Nanobody edits against an anti-sigma factor antagonist

The surface this nanobody covered lay around the C-terminal end of its target, an anti-sigma factor antagonist from Pseudomonadota. It took in the closing helix, neighbouring helical and strand residues, and several loops, with acidic and basic side chains close together. The structures here were modelled, and every verdict on binding is a prediction drawn from them, with nothing measured.

Target sequence: MRVAKEVRDDRTVLSIQEDRIDAHNSGELKDVVLKTLEGGAQNVVIDLARVQFIDSSGLGALLSGYKNASLRSSGFALAGLQPRVRSMFELTRLHRVFDIYPSLQLALSA

Starting nanobody: EVQLVESGGGVVQPGGSLRLSCVASRIIVSLSRMAWYRQTPGNQRDWLATIRTSGNLAYADSVKGRFTVSRDNAKNTVYLQMNSLRPEDTALYYCRDTRYHYWGQGTLVTVSS

The two are predicted to dock like this:
Amino acid sequence: MRVAKEVRDDRTVLSIQEDRIDAHNSGELKDVVLKTLEGGAQNVVIDLARVQFIDSSGLGALLSGYKNASLRSSGFALAGLQPRVRSMFELTRLHRVFDIYPSLQLALSA
Amino acid sequence: EVQLVESGGGVVQPGGSLRLSCVASRIIVSLSRMAWYRQTPGNQRDWLATIRTSGNLAYADSVKGRFTVSRDNAKNTVYLQMNSLRPEDTALYYCRDTRYHYWGQGTLVTVSS
């Protein structure tokens, strides 16, 4: 999985460089998030601006990241959901679980 | 276990003011990135304002100029002063340390004519 990692202030940004998150790569997403948290990141932001599609495996990986962050008292937020991806969060009601920002810039301002 | 208790909500007329309080335990607000959010039924929680450890402030465009975030470190409390209230400000209001995934019950603000 192609992921760009950047530290800005107290935030660690993971920018997903893939068009899709599905069963083929959801395990890698889960691993990247876990390693970032194990490395001591206190606030993780997942930038999904390039992601055009997500399925139940991808949603599960993000939820696993959220739960792992919670166990470590680390922040976990999502940014830049495209309309189709946002619709999947709304259909599953996960938009009420995650902190979701319209853009990376707004997530970093918060 | 971190606990944040919001209070100060109520019913006000358009153009009115309210001051919300957020009392924290098991964290030190001056050492935390503290933020206010609001939520209407069926929708996600929307970010409104942040006070950083440095004291630097940030606001969402929808509330900038009308809302002010502040803190009282001796009381371990964060405030949201809300002025020029509008019906669209009607929501359940939450505060939190942005590291924690805890959402309390919040405090309800109703702006109605």

Numbering is sequential along each chain and follows no antibody scheme. At the start, binder R33 in CDR1, R52 in CDR2 and R96 in CDR3 formed salt bridges with target D10, D9 and D99, respectively. Binder W47 rested against target Y101 and A110, while binder CDR3 residues 99 to 101 lay along the target stretch from Y66 to G75. Each mutant was compared with its parent, meaning the best design up to that point.

The prediction for Y100N was that binding went up. Binder Y100 had rested against target S73, whereas the asparagine found no lasting partner, and the backbone hydrogen bond between binder R99 and target G75 also disappeared. Those losses do not explain a gain, although a smaller polar residue may have been easier to accommodate beside this loop. The mutant became the parent.

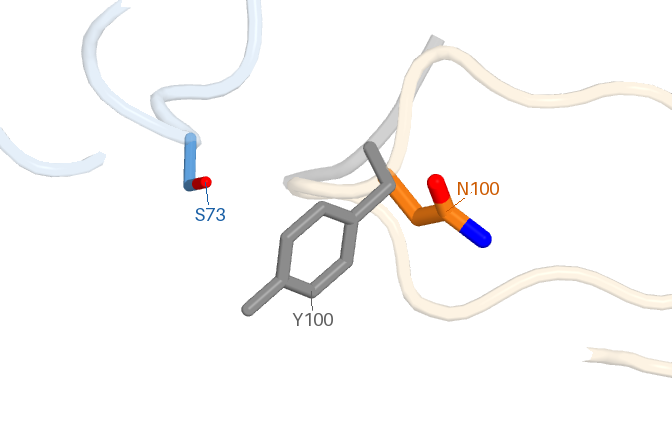
Y100N beside target S73, with the old side chain in gray, the new one in orange and the target residue in blue. Here and below, any dashes link polar atoms that lie close in one sampled model; some don't hold up in repeat predictions, and the text doesn't count them.

Carrying R52I, the modelled complex appeared far less stable than the parent. In the parent, binder R52 donated a hydrogen bond to the backbone of target S109, at the end of the closing helix. An isoleucine side chain is short, branched and unable to hydrogen bond, which may explain why the mutant could not be placed reliably on the target.

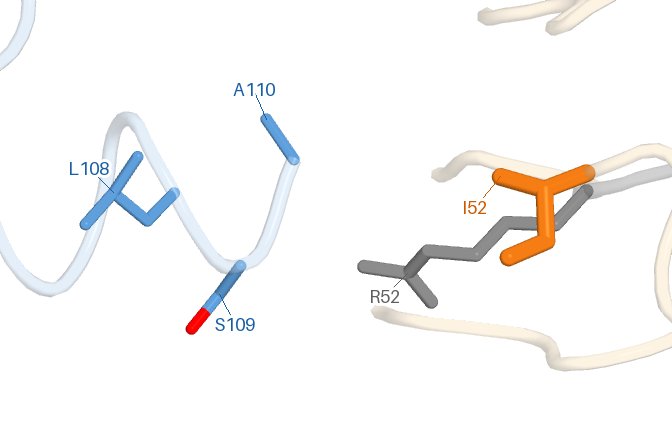
R52I laid onto the parent's pose, near target L108, S109 and A110.

For the R99D mutant, the interface was predicted to bind worse. Binder R99 had leaned on target S74, and the new aspartate sat near target D10, where repulsion between the acids was a plausible cost. Binder H101 gained contacts with target S73 and S74, but binder R33 stopped packing against target R11, and binder R45 lost its hydrogen bonds to the backbone of target R96 and V97. The edit was dropped.

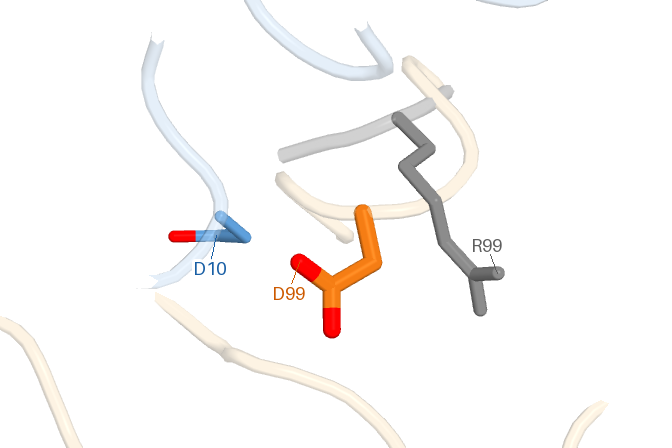
R99D near target D10, with the parent laid onto the new pose.

The model suggested that R52S left affinity far lower than before, and it gave no dependable bound arrangement. Serine can hydrogen bond, but it probably could not span the distance that binder R52 had covered to the backbone of target S109. Polarity alone did not seem to be enough.

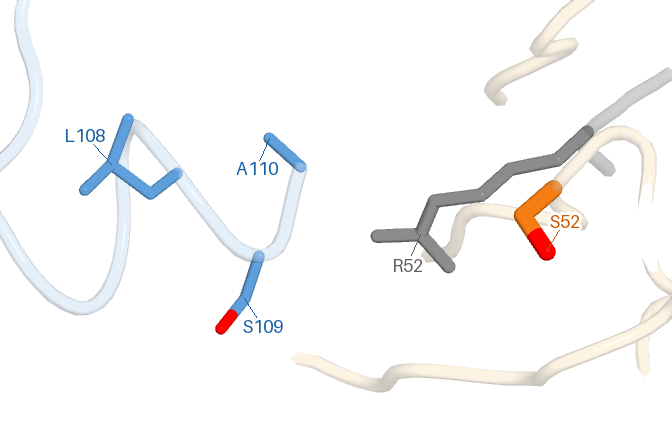
R52S with target L108, S109 and A110.

Predicted affinity after R33S was sharply reduced. Binder R33 had paired with target D10 while lying against target R11, despite their shared positive charge. Serine offers neither the charge for that salt bridge nor the long chain for that packing. Either loss could have mattered, but the mutant's placement was too uncertain to read new contacts from it.

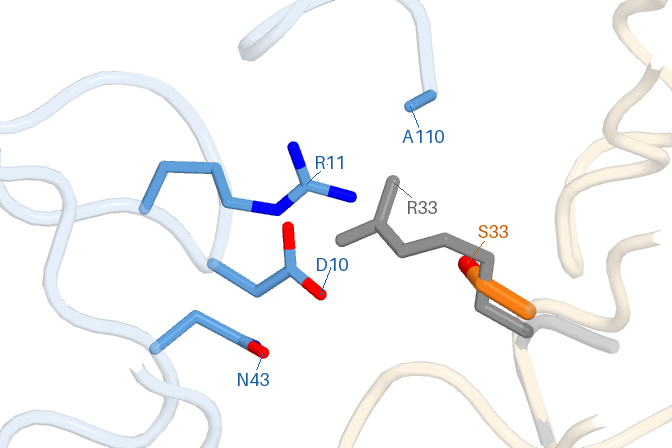
R33S with target D10, R11, N43 and A110.

The computed call for R52P was that binding fell steeply, with no convincing docked structure. Proline removed the side chain through which binder R52 reached the backbone of target S109. Its ring may also have strained CDR2, though isoleucine and serine had fared badly without any such constraint.

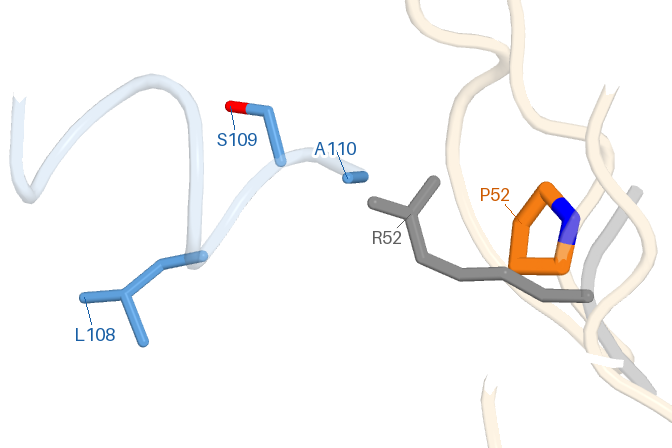
R52P with target L108, S109 and A110.

With R52N and R96Y together, the predicted complex looked much less stable than the parent. The edits replaced both the binder arginine that bonded to the backbone of target S109 and the one paired with target D99. Asparagine has less reach and tyrosine has no positive charge. No trustworthy pose emerged, and the damage could not be divided between the edits.

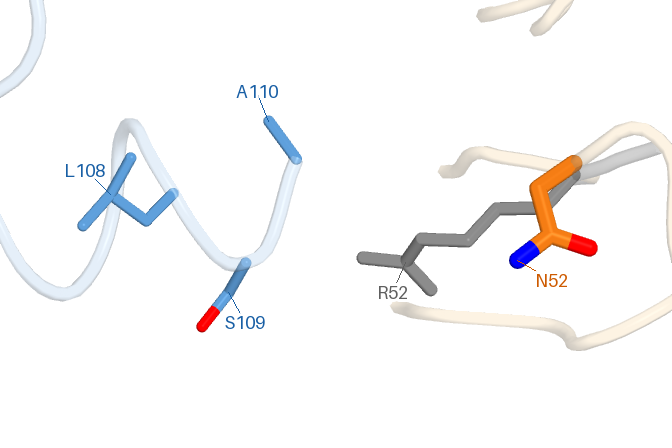
R52N from the double mutant, laid onto the parent's pose near target L108, S109 and A110.

The mutant combining L31S and R99K was predicted to bind better. Binder position 31 in CDR1 had no persistent target contact as either leucine or serine. At binder position 99, arginine had rested on target S74, while lysine only grazed target N43. Elsewhere, binder A58 settled against target S109, and binder H101 gained packing with target S74 and a hydrogen bond to the backbone of target Q42.

Against that, binder R33 and W47 lost their packing with target R11 and L106, respectively, and binder R45 lost its bond to the backbone of target R96. The benefit may have come from this broader resettling, and neither edit could be credited from this mutant alone. Both joined Y100N in the new parent.

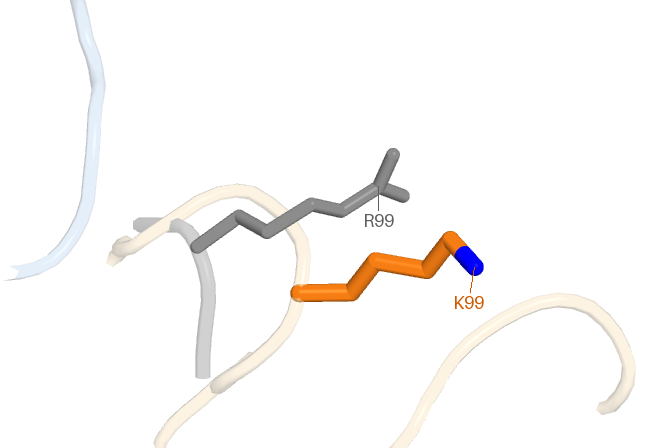
R99K with the previous parent laid onto the new pose, and no target residue close enough to draw.

The model put affinity after T50D far below the parent's and could not settle on a binding position. Binder T50 in CDR2 had sat against target A110, the last residue of the chain. Aspartate would bring a negative charge to that small nonpolar contact, possibly near the terminal carboxylate too, which was a likely reason for the loss.

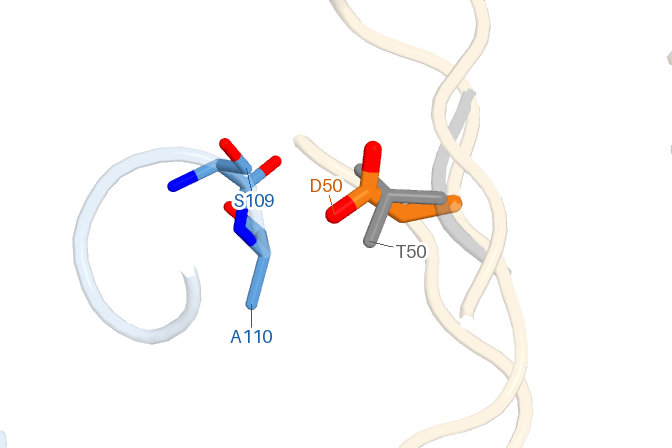
T50D laid onto the parent's pose, beside target S109 and A110.

Expected affinity after R33D was reduced. Binder R33 had formed a salt bridge with target D10 while tolerating nearby target R11. The nanobody now adopted a different pose, with its new aspartate close to target D10. Reversing the charge apparently traded an attraction for a repulsion, and relief from the neighbouring target arginine did not make up for it.

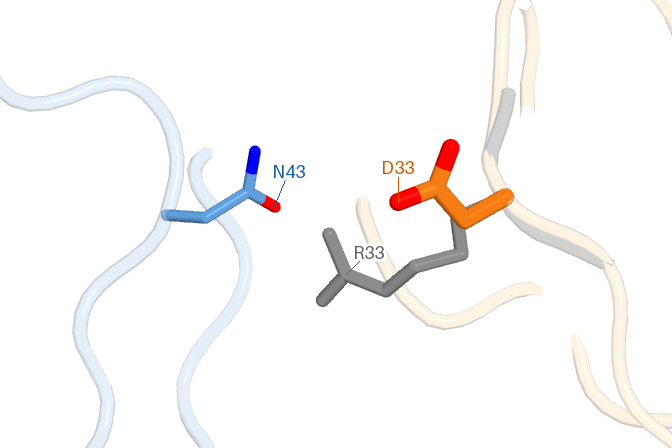
R33D near target N43, with the parent laid onto the new pose.

For R33L with T50S, the prediction was a large drop in binding. Leucine could not keep the salt bridge from binder R33 to target D10, and serine lacked the methyl group that may have helped binder T50 fit against target A110. The mutant had no reliable pose. Losing the arginine could have been sufficient, given R33S, so the effect of T50S itself remained unknown.

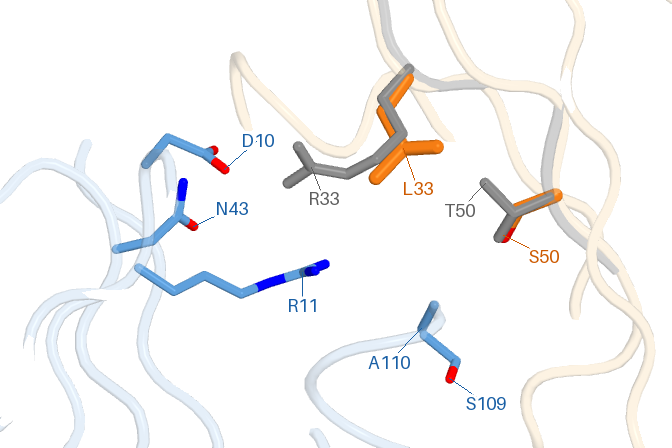
R33L and T50S laid onto the parent's pose, with target D10, R11, N43, S109 and A110.

Carrying R52K and R96Q, the complex appeared far less stable in the model, and its geometry was uncertain. In this parent, binder R52 sat near target R11 and bonded to the backbone of target L108 and S109, while binder R96 paired with target D99. Lysine kept the charge but lacked arginine's broad hydrogen-bonding head, and glutamine could not form a salt bridge. Because the edits came together, this did not show whether lysine alone would serve at binder position 52.

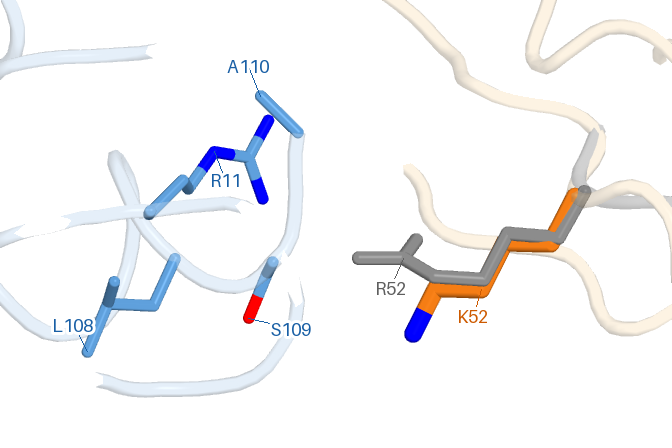
R52K from the double mutant, laid onto the parent's pose near target R11, L108, S109 and A110.

For the H101N mutant, the computed interface bound better. Binder H101 had hydrogen bonded to target N43 and the backbone of target Q42 and G75, and had lain against target S74 and G75. Asparagine kept the bond to target N43 and reached the backbone of target S73.

Its neighbours gained as well. The backbone of binder K99 bonded to target Q42 and N43, and binder N100 bonded to target Q42, although binder A58 came away from target S109. The smaller amide seemed to let CDR3 fit this polar patch more closely. H101N was carried forward into the parent.

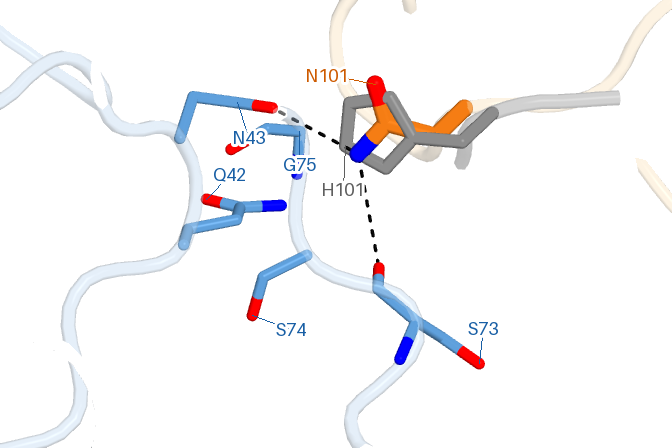
H101N with target Q42, N43, S73, S74 and G75.

The model suggested that R96D left affinity much lower than before. Binder R96, at the base of CDR3, had formed a salt bridge with target D99, so the edit would set one acid opposite another. That repulsion was only an inference, since no credible bound structure was obtained.

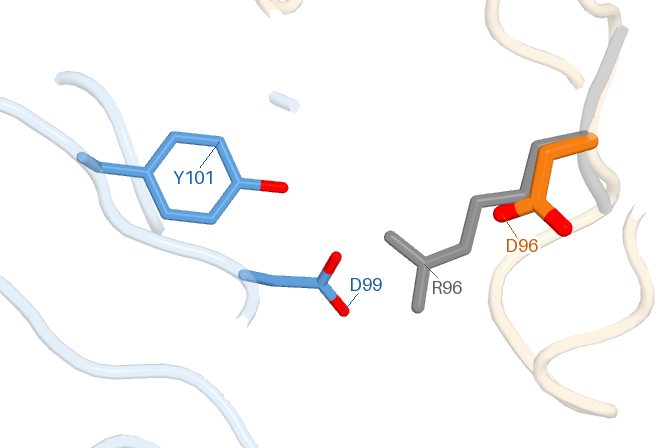
R96D laid onto the parent's pose, near target D99 and Y101.

Computed affinity after K99G was reduced. The backbone of binder K99 had bonded to target Q42 and N43, and glycine kept only the link to N43. Binder N100 lost target Q42, while binder N101 gave up target N43 for contacts with target S74 and G75. Glycine's flexibility may have loosened the loop, which would explain how a side chain could matter where the backbone made the contacts.

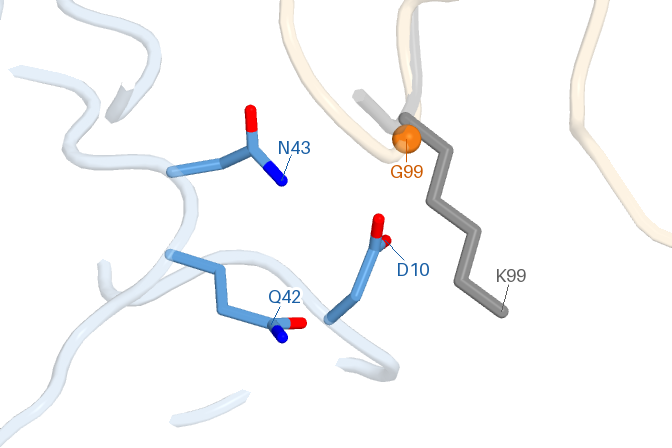
K99G with target D10, Q42 and N43.

The call for K99R was that predicted binding stayed about flat. Arginine preserved the backbone bonds that binder K99 had made to target Q42 and N43, added salt bridges to target D9 and D10, and packed against the latter. The extra contacts brought no clear benefit, perhaps because exposed salt bridges repay little beyond the cost of shedding water and ordering a long side chain. The parent kept its lysine.

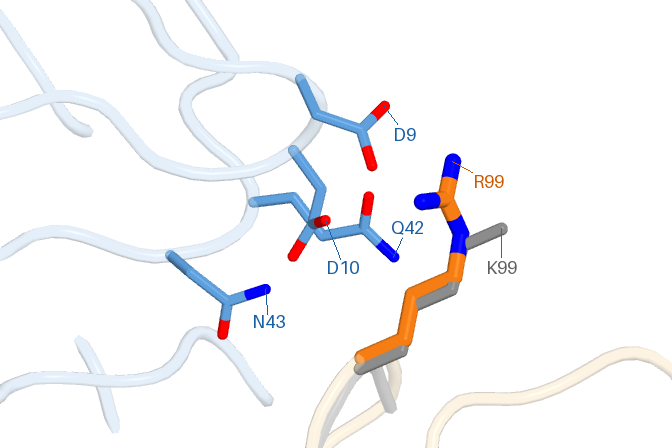
K99R with target D9, D10, Q42 and N43.

With R96L, the modelled complex appeared far less stable than the parent and had no well-defined pose. Leucine removed the salt bridge from binder R96 to target D99 without introducing a negative charge. Since it fared badly just as aspartate had, loss of the arginine seemed to be enough, even without repulsion.

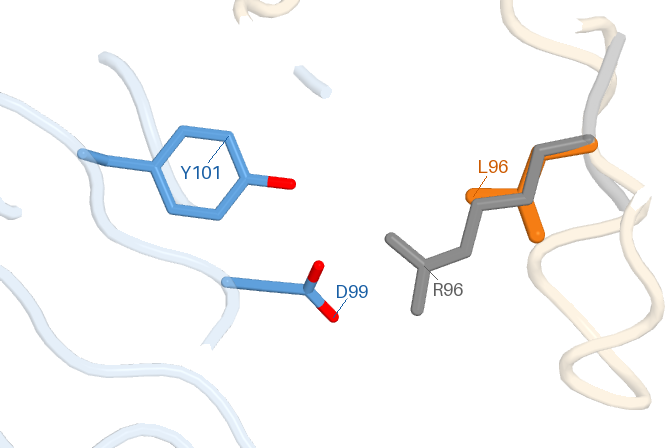
R96L laid onto the parent's pose, near target D99 and Y101.

The best design overall carried L31S, R99K, Y100N and H101N. It was predicted to bind far better than the starting nanobody, and its interface was modelled with confidence.

Final nanobody: EVQLVESGGGVVQPGGSLRLSCVASRIIVSSSRMAWYRQTPGNQRDWLATIRTSGNLAYADSVKGRFTVSRDNAKNTVYLQMNSLRPEDTALYYCRDTKNNYWGQGTLVTVSS

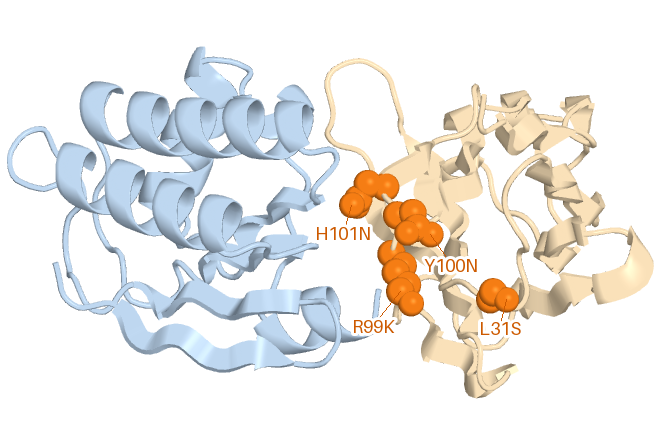
The whole final complex, with the target in pale blue, the binder in pale orange and the side chains that differ from the start as orange spheres.

For this target, the predictions favored keeping arginine at binder positions 33, 52 and 96. In the final design, binder R33 paired with target D10 and bonded to the backbone of target A110, binder R52 reached the backbone of target L108, and binder R96 paired with target D99. Beside target A110, they favored the small, uncharged threonine at binder position 50 over an acid.

The binder framework supplied much of the remaining interface. Its Y37 and W47 met target Y101, its Q44 bonded to target R86 and I100, and its R45 paired with target D99. These positions were never edited, so the case for keeping them rested on modelled contacts alone.

The room for improvement seemed to lie mainly in CDR3. There the predictions favored asparagines at binder positions 100 and 101, hydrogen bonding around target Q42, N43 and S73, and either lysine or arginine at binder position 99. Serine at binder position 31 came along without a test of its own. The things to avoid were short or nonpolar replacements for the anchoring arginines, aspartate at binder positions 33, 50, 96 or 99, and glycine at binder position 99.